The target was the LPS-assembly lipoprotein of Actibacterium pelagium.

Target sequence: MGLAALPLAGCGYQPAHGTRGAASAALGNIRIQDPTDEAAFELVEQLERRLSGEGNPTHELRYTISTNRRRLAVTEEEITTGYNLNGRVDFQIVDLRDQSIATQGSVSNFSTYSATANTVAARASERDARRRLMVMLADDLTARLIATAGTWAT

Starting nanobody, numbered sequentially: QVQLVESGGGLVQPGGSLRLSCAASGFTVSTYTMAWFRQAPGKEREGVSWLSAPGSFTTYVDSVKDRFTISRHNANNTVYLQMNMLKPEDTAIYYCAAKRPRDGPFTKDTADYWGQGTQVTVSS

The two are predicted to dock like this:
Amino acid sequence: MGLAALPLAGCGYQPAHGTRGAASAALGNIRIQDPTDEAAFELVEQLERRLSGEGNPTHELRYTISTNRRRLAVTEEEITTGYNLNGRVDFQIVDLRDQSIATQGSVSNFSTYSATANTVAARASERDARRRLMVMLADDLTARLIATAGTWAT
Amino acid sequence: QVQLVESGGGLVQPGGSLRLSCAASGFTVSTYTMAWFRQAPGKEREGVSWLSAPGSFTTYVDSVKDRFTISRHNANNTVYLQMNMLKPEDTAIYYCAAKRPRDGPFTKDTADYWGQGTQVTVSS
């Protein structure tokens, strides 16, 4: 009689399981705002992989992307050795049944890249950092929508 | 401390236009989500239009889409509702509302601040 039952549910800490069906349905029925620039195309591509939807959507995700590049470090000779690329996505979820705001907020992240005197390599490093930043912002946004779905996905 | 004061209501014939103003004090309109609600006689107060912060998104209920325009004017800390092609069913008390930027919906039950309202009557 050594097989103990799994009383892992004894704490009552499964509210995510109690709302998983509604949250999962809403997350699968989000229409994402059409992108109009390179950053938005990358963000939307990543979001669509995470928020797959088929049929008629019940919600729309709207967003605005802001980025800002700043020097991260400078040598004693005033040579920049790295950059910090900061990004923010402001978002809104609209319930398409009545056009009300289901939720809204923002997520922020950053990526870094090394400075170089080679202009071609510098542009390649910046493009890579911008792509990595959009991937991270998409992850952050998806996590936020999942974490708050019990509030907005009804 | 926080105050929202609506103005610009009145009597107008069908097809007419009005511009409502909501002058805010005690906070900056660009940092809060601002909204217009309305309450028709015998009905519950309902949302009409929202202007979000962050992101400056505008949202309209279907019944007013393409006829109403929400905007803000930061220099005078005022939010506007331009109402065109007014119909008798637009008759209501219109309320300005504000909500601090946080996750969740902006409904009549989650608004942080309200104005006292301005009457709009659309009648021949």

Every structure and binding outcome here was computed, and none was measured.

## Design 1

The first design was Trp50→Gln + Gly55→Pro + Arg102→Ser + Pro105→Lys. In CDR2, Trp50 lay against target Ser100 and Ile101, while Gly55 grazed target Thr64 and Asp90. The two CDR3 residues made only glancing contacts.

My read from the prediction was a large gain in affinity, and this became the parent. Gln50 kept the packing and hydrogen-bonded to the target's Ile101 backbone. Pro55 settled onto target Thr64 and Asp90, its backbone bonding to Gln92. Lys105 formed salt bridges with target Asp95 and Asp98, despite Arg97 nearby, while Ser102 made no lasting contact. The backbones of binder Lys105 and Phe106 also paired with target Ala102 and Ile101. Charge matching and backbone pairing plausibly helped, though no replacement was isolated.

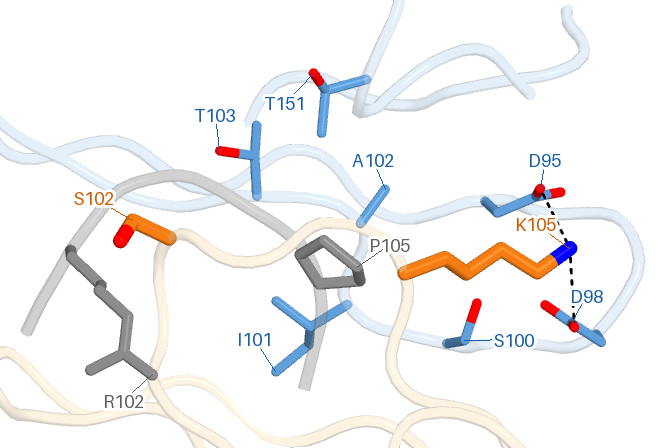
Pro105→Lys and Arg102→Ser near target Asp95, Asp98 and Ala102, with old side chains gray, new ones orange and target residues blue. Throughout, dashed lines are the polar contacts of just the one model drawn; the text counts only contacts that most of the models share.

## Design 2

Next came Thr33→Ile + Phe57→Ser. Thr33 in CDR1 hydrogen-bonded to target Gln104, and Phe57 in CDR2 covered target Arg62, Gln92 and Val94.

The variant was predicted to gain affinity and became the parent. Ile33 packed against target Ile101 and Gln104. Ser57 stayed against target Gln92 and hydrogen-bonded to Arg62, as did the binder's Thr58 backbone. The arginine may prefer polar partners to a ring, or the added hydrophobic contact may have mattered more.

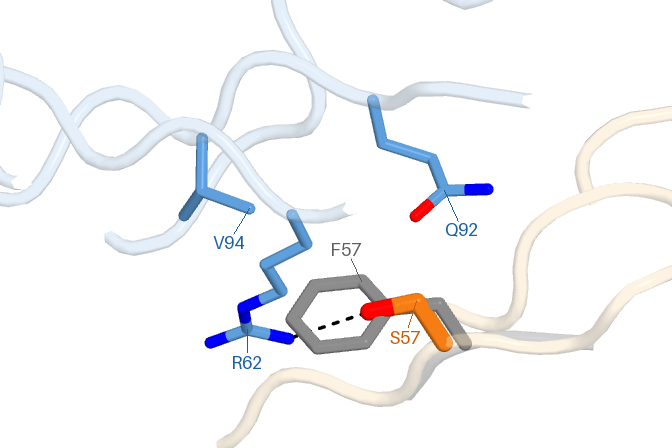
Phe57→Ser beside target Arg62, Gln92 and Val94.

## Design 3

Ser52→Thr + Ser102→Asn changed two lightly engaged serines. Ser52 in CDR2 brushed target Gln92, Ile101 and Gln104, and Ser102 now skimmed target residues 102–104.

In this binder, the pair sharply reduced predicted binding. The variant could not be placed reliably, so no contacts explained the loss.

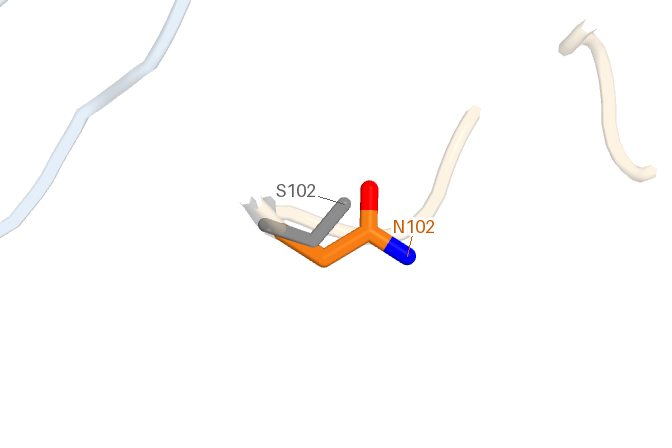
Ser102→Asn laid onto the parent's pose, with no target residue near enough to draw.

## Design 4

Ser52→Leu + Asp103→Tyr altered the same CDR2 serine and a CDR3 aspartate that hydrogen-bonded to target Thr103 and rested on the helical Thr148 and Thr151.

I read the prediction as a large loss in affinity. No dependable pose emerged. Both replacements exchanged a short polar group for a bulkier one, and either could have spoiled the fit.

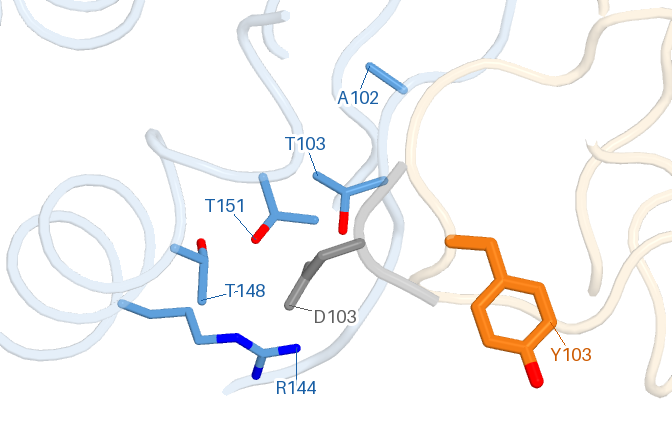
Asp103→Tyr laid onto the parent's pose, near target Thr103, Thr148 and Thr151.

## Design 5

Ser52→Thr + Ala53→Ser paired the lightly touching serine with its neighbor, whose backbone hydrogen-bonded to target Gln104.

This variant was expected to lose much of its affinity, and its placement was uncertain. Suspicion grew that Ser52 mattered more than its contacts implied, perhaps by shaping CDR2, although it had not been changed alone.

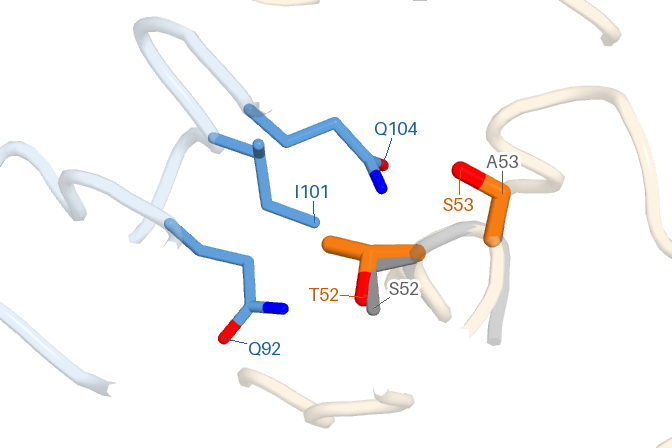
Ser52→Thr and Ala53→Ser on the parent's pose, with target Gln92, Ile101 and Gln104.

## Design 6

This design combined Ile33→Thr + Met34→Ile + Ser57→Phe + Asp103→Gly. Ile33 touched target Ile101 and Gln104, Met34 had no stable partner, and Ser57 and Asp103 bonded to target Arg62 and Thr103, respectively.

Together they greatly reduced modelled binding. Thr33 regained its bond to target Gln104 and Phe57 packed broadly, but the side-chain bonds to target Arg62 and Thr103 vanished. So did backbone bonds from binder Ala53, Pro55 and Gly104, suggesting that aromatic packing could not make up for the polar network.

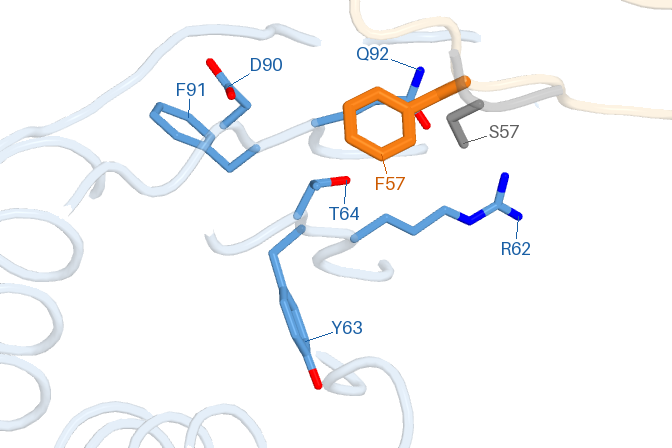
Ser57→Phe among target Arg62, Tyr63, Phe91 and Gln92.

## Design 7

Pro55→Asn + Pro101→Leu + Ser102→Asp + Gly104→Lys spanned two loops. Pro55 sat on target Thr64 and Asp90, Pro101 leaned on target Gln104, Ser102 made light contact, and Gly104 paired with the target's Ala102 backbone.

My read was a steep drop in predicted affinity. There was no trustworthy pose to inspect, but removing two prolines may have loosened both loops.

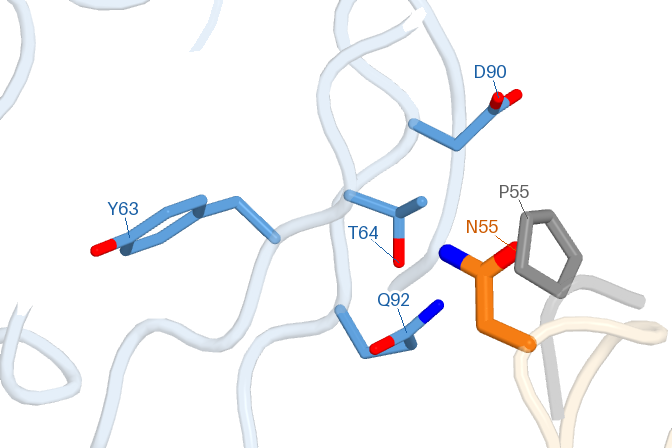
Pro55→Asn superposed on the parent's pose, near target Thr64, Asp90 and Gln92.

## Design 8

The replacements were Gln50→Trp + Ser52→Ala + Lys105→Ile + Phe106→Trp. Gln50 and Phe106 bonded to the backbone of target Ile101, a residue Ser52 grazed, and Lys105 bridged target Asp95 and Asp98.

The variant was predicted to lose affinity heavily and found no convincing pose. Isoleucine cannot form salt bridges, a likely cost, though the other replacements could also have contributed.

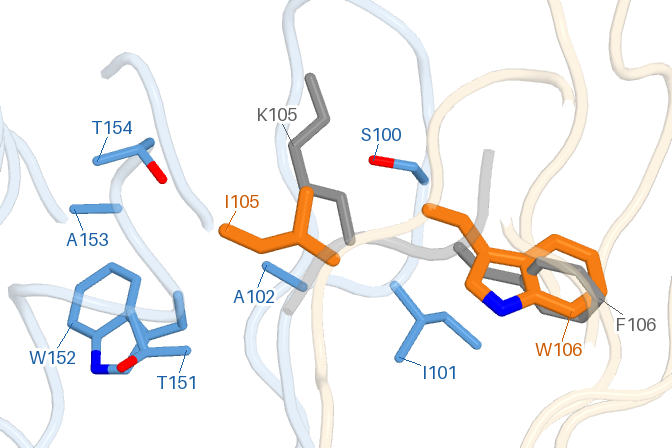
Lys105→Ile and Phe106→Trp on the parent's pose, near target Ser100, Ile101, Ala102 and Trp152.

## Design 9

Lys105→Glu + Thr107→Gly changed the salt-bridging lysine and a CDR3 threonine without a steady partner.

In this binder, the pair cut computed binding severely. The pose was unresolved, but a glutamate facing target Asp95 and Asp98 would presumably be repelled.

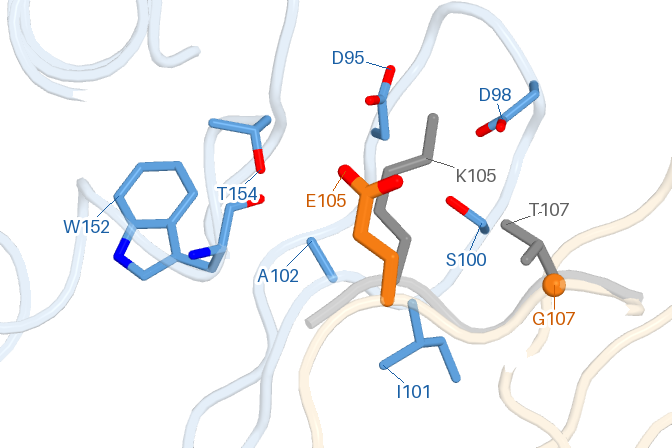
Lys105→Glu and Thr107→Gly on the parent's pose, with target Asp95, Asp98 and Trp152.

## Design 10

Asp103→Gly + Lys105→Pro replaced the CDR3 side chains that reached target Thr103 and the target's aspartate pair.

I took the prediction to mean a large loss in affinity. No reliable complex was obtained. Neither new residue has a polar side chain, and proline also lacks the amide hydrogen used in strand pairing, so several bonds were probably forfeited.

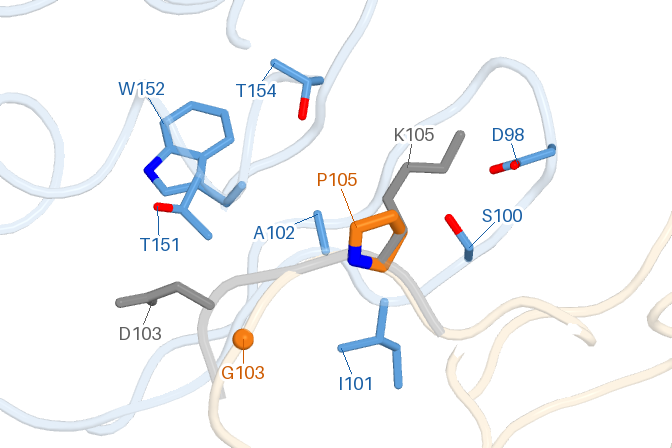
Lys105→Pro and Asp103→Gly on the parent's pose, near target Asp98, Ala102 and Thr151.

## Design 11

Pro55→Ala + Asp103→Tyr revisited the proline lying on target Thr64 and Asp90 and the aspartate bonded to target Thr103.

The variant was expected to bind far more weakly. Ala55 lost steady contact, while Tyr103 still lay against target Thr148 and Thr151 but made no bond to Thr103. Packing on the helix apparently did not cover those losses.

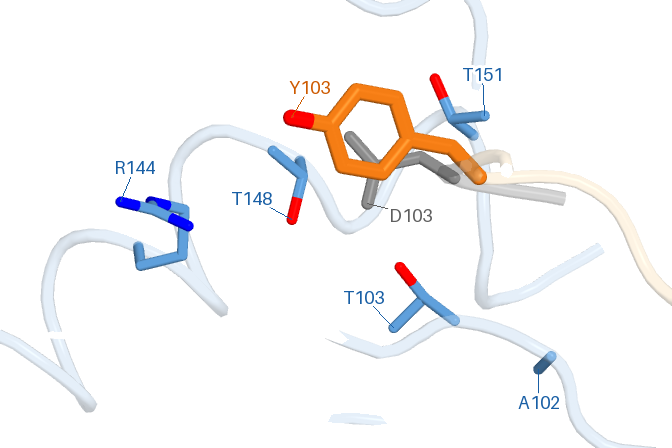
Asp103→Tyr beside target Thr103, Arg144, Thr148 and Thr151.

## Design 12

Gln50→Asn + Lys105→His changed the residues reaching the target's Ile101 backbone and its Asp95 and Asp98.

Here the replacements strongly reduced predicted binding and left the pose in doubt. Reach and charge may explain it, since asparagine is a methylene shorter than glutamine, and histidine is shorter than lysine and mostly neutral.

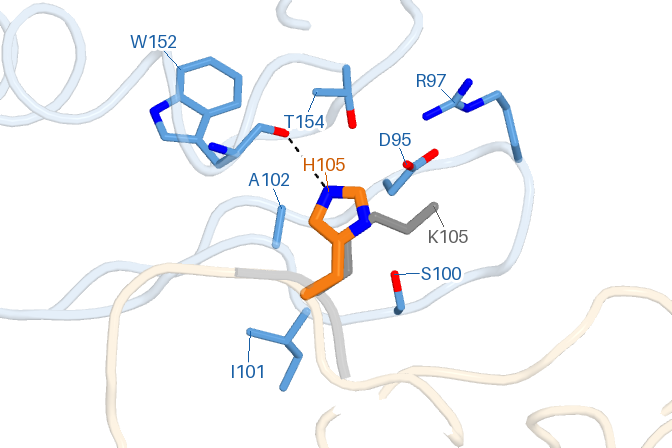
Lys105→His laid onto the parent's pose, near target Asp95, Arg97 and Ser100.

## Design 13

Ser102→Gly + Gly104→Ile flanked binder Asp103. Ser102 skimmed target residues 102–104, and Gly104 shared a backbone hydrogen bond with target Ala102.

My read was a gain in predicted affinity, making this the parent. The Gly102 backbone bonded to target Thr103, and binder Asp103 gained a backbone pairing with target Trp152. Ile104 touched the target only lightly and lost the glycine's bond, so I suspected the benefit came from a reshaped loop.

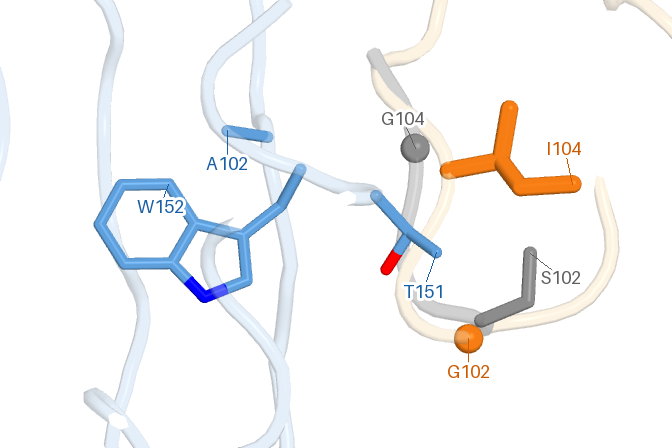
Gly104→Ile and Ser102→Gly with target Ala102, Thr151 and Trp152.

## Design 14

Thr58→Tyr + Gly102→Ser changed residues whose backbones bonded to target Arg62 and Thr103, respectively.

This variant was predicted to lose a great deal of affinity. Ser102 kept its bond, whereas Tyr58 merely brushed target Arg62. That pointed toward the tyrosine, without excluding a need for glycine's flexibility in CDR3.

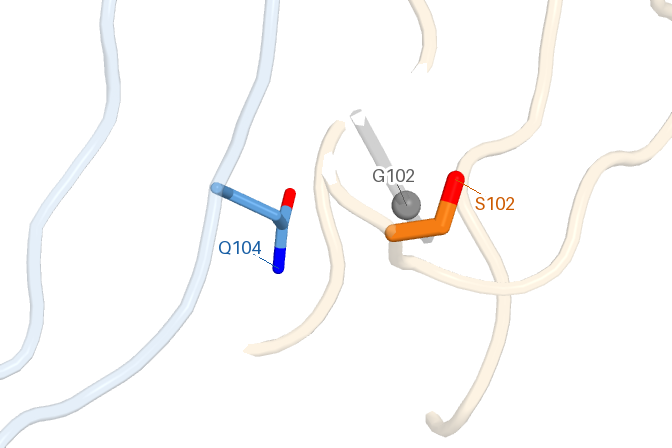
Gly102→Ser near target Gln104.

## Design 15

Leu51→Phe + Asp103→Glu followed. Leu51 in CDR2 grazed target Ile101, while Asp103 linked target Thr103 with Thr148, Thr151 and Trp152 on the helix.

In this binder, the pair markedly reduced modelled binding. Phe51 remained marginal, and Glu103 held the helix but lost target Thr103. The extra methylene may have misplaced the carboxylate, although the phenylalanine could have disturbed the nanobody internally.

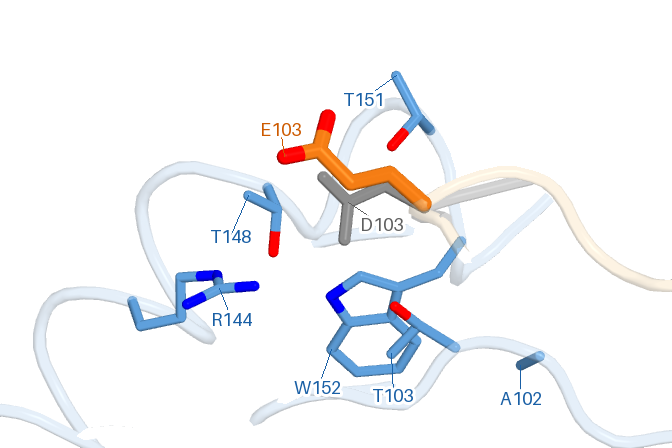
Asp103→Glu among target Thr103, Thr148, Thr151 and Trp152.

## Design 16

Thr58→Asn + Asp103→Asn put amides at the backbone contact with target Arg62 and at the link between target Thr103 and the helix.

I read the prediction as probably no real difference, and the parent stayed. Both asparagines preserved the old contacts, and binder Val61 picked up target Gln99. Size and hydrogen bonding therefore seemed more important than charge at binder position 103.

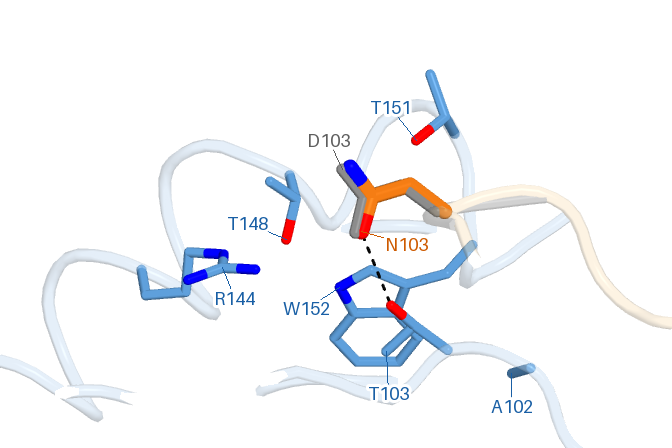
Asp103→Asn with target Thr103, Arg144, Thr148 and Trp152.

## Design 17

Pro54→Lys + Ser57→Glu introduced two charges into CDR2. Pro54 scarcely reached target Gln104, while Ser57 bonded to target Arg62 and lay against Gln92.

The variant was predicted to lose affinity badly, with no credible pose. Glutamate might have been expected to suit the arginine, but it may have been too long, or the loop may have needed its proline.

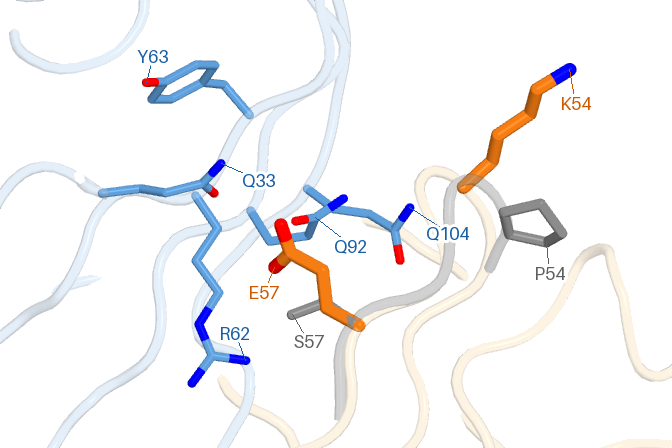
Ser57→Glu and Pro54→Lys on the parent's pose, near target Arg62, Gln92 and Gln104.

## What the predictions favored

Design 13 was the best overall, predicted to bind far better than the start. It carried Thr33→Ile + Trp50→Gln + Gly55→Pro + Phe57→Ser + Arg102→Gly + Gly104→Ile + Pro105→Lys.

Final sequence: QVQLVESGGGLVQPGGSLRLSCAASGFTVSTYIMAWFRQAPGKEREGVSQLSAPPSSTTYVDSVKDRFTISRHNANNTVYLQMNMLKPEDTAIYYCAAKRPGDIKFTKDTADYWGQGTQVTVSS

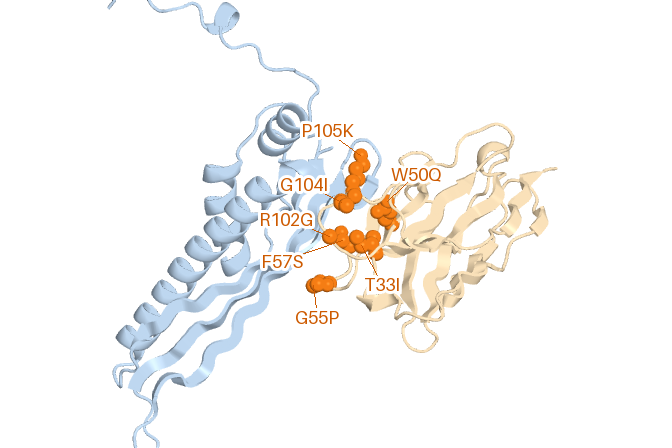
The final complex, with the target pale blue, the binder pale orange and side chains differing from the start as orange spheres.

The predictions favored a binder that hydrogen-bonded along the target strand from Gln99 to Gln104. In CDR3, that meant a long cation at 105 facing target Asp95 and Asp98, a short polar Asp or Asn at 103 linking target Thr103 to the helix, and glycine at 102 together with isoleucine at 104. Elsewhere on the binder, they favored hydrophobic Ile33 against target Ile101, Gln50 reaching that residue's backbone, Pro55 against target Thr64 and Asp90, and small polar residues at 57 and 58 beside target Arg62.

They disfavored designs that replaced binder Ser52, Pro55 or Lys105, put aromatics at 57 or 58, or lengthened or removed the side chain at 103. Because replacements always came in groups, each single-position preference remained an inference.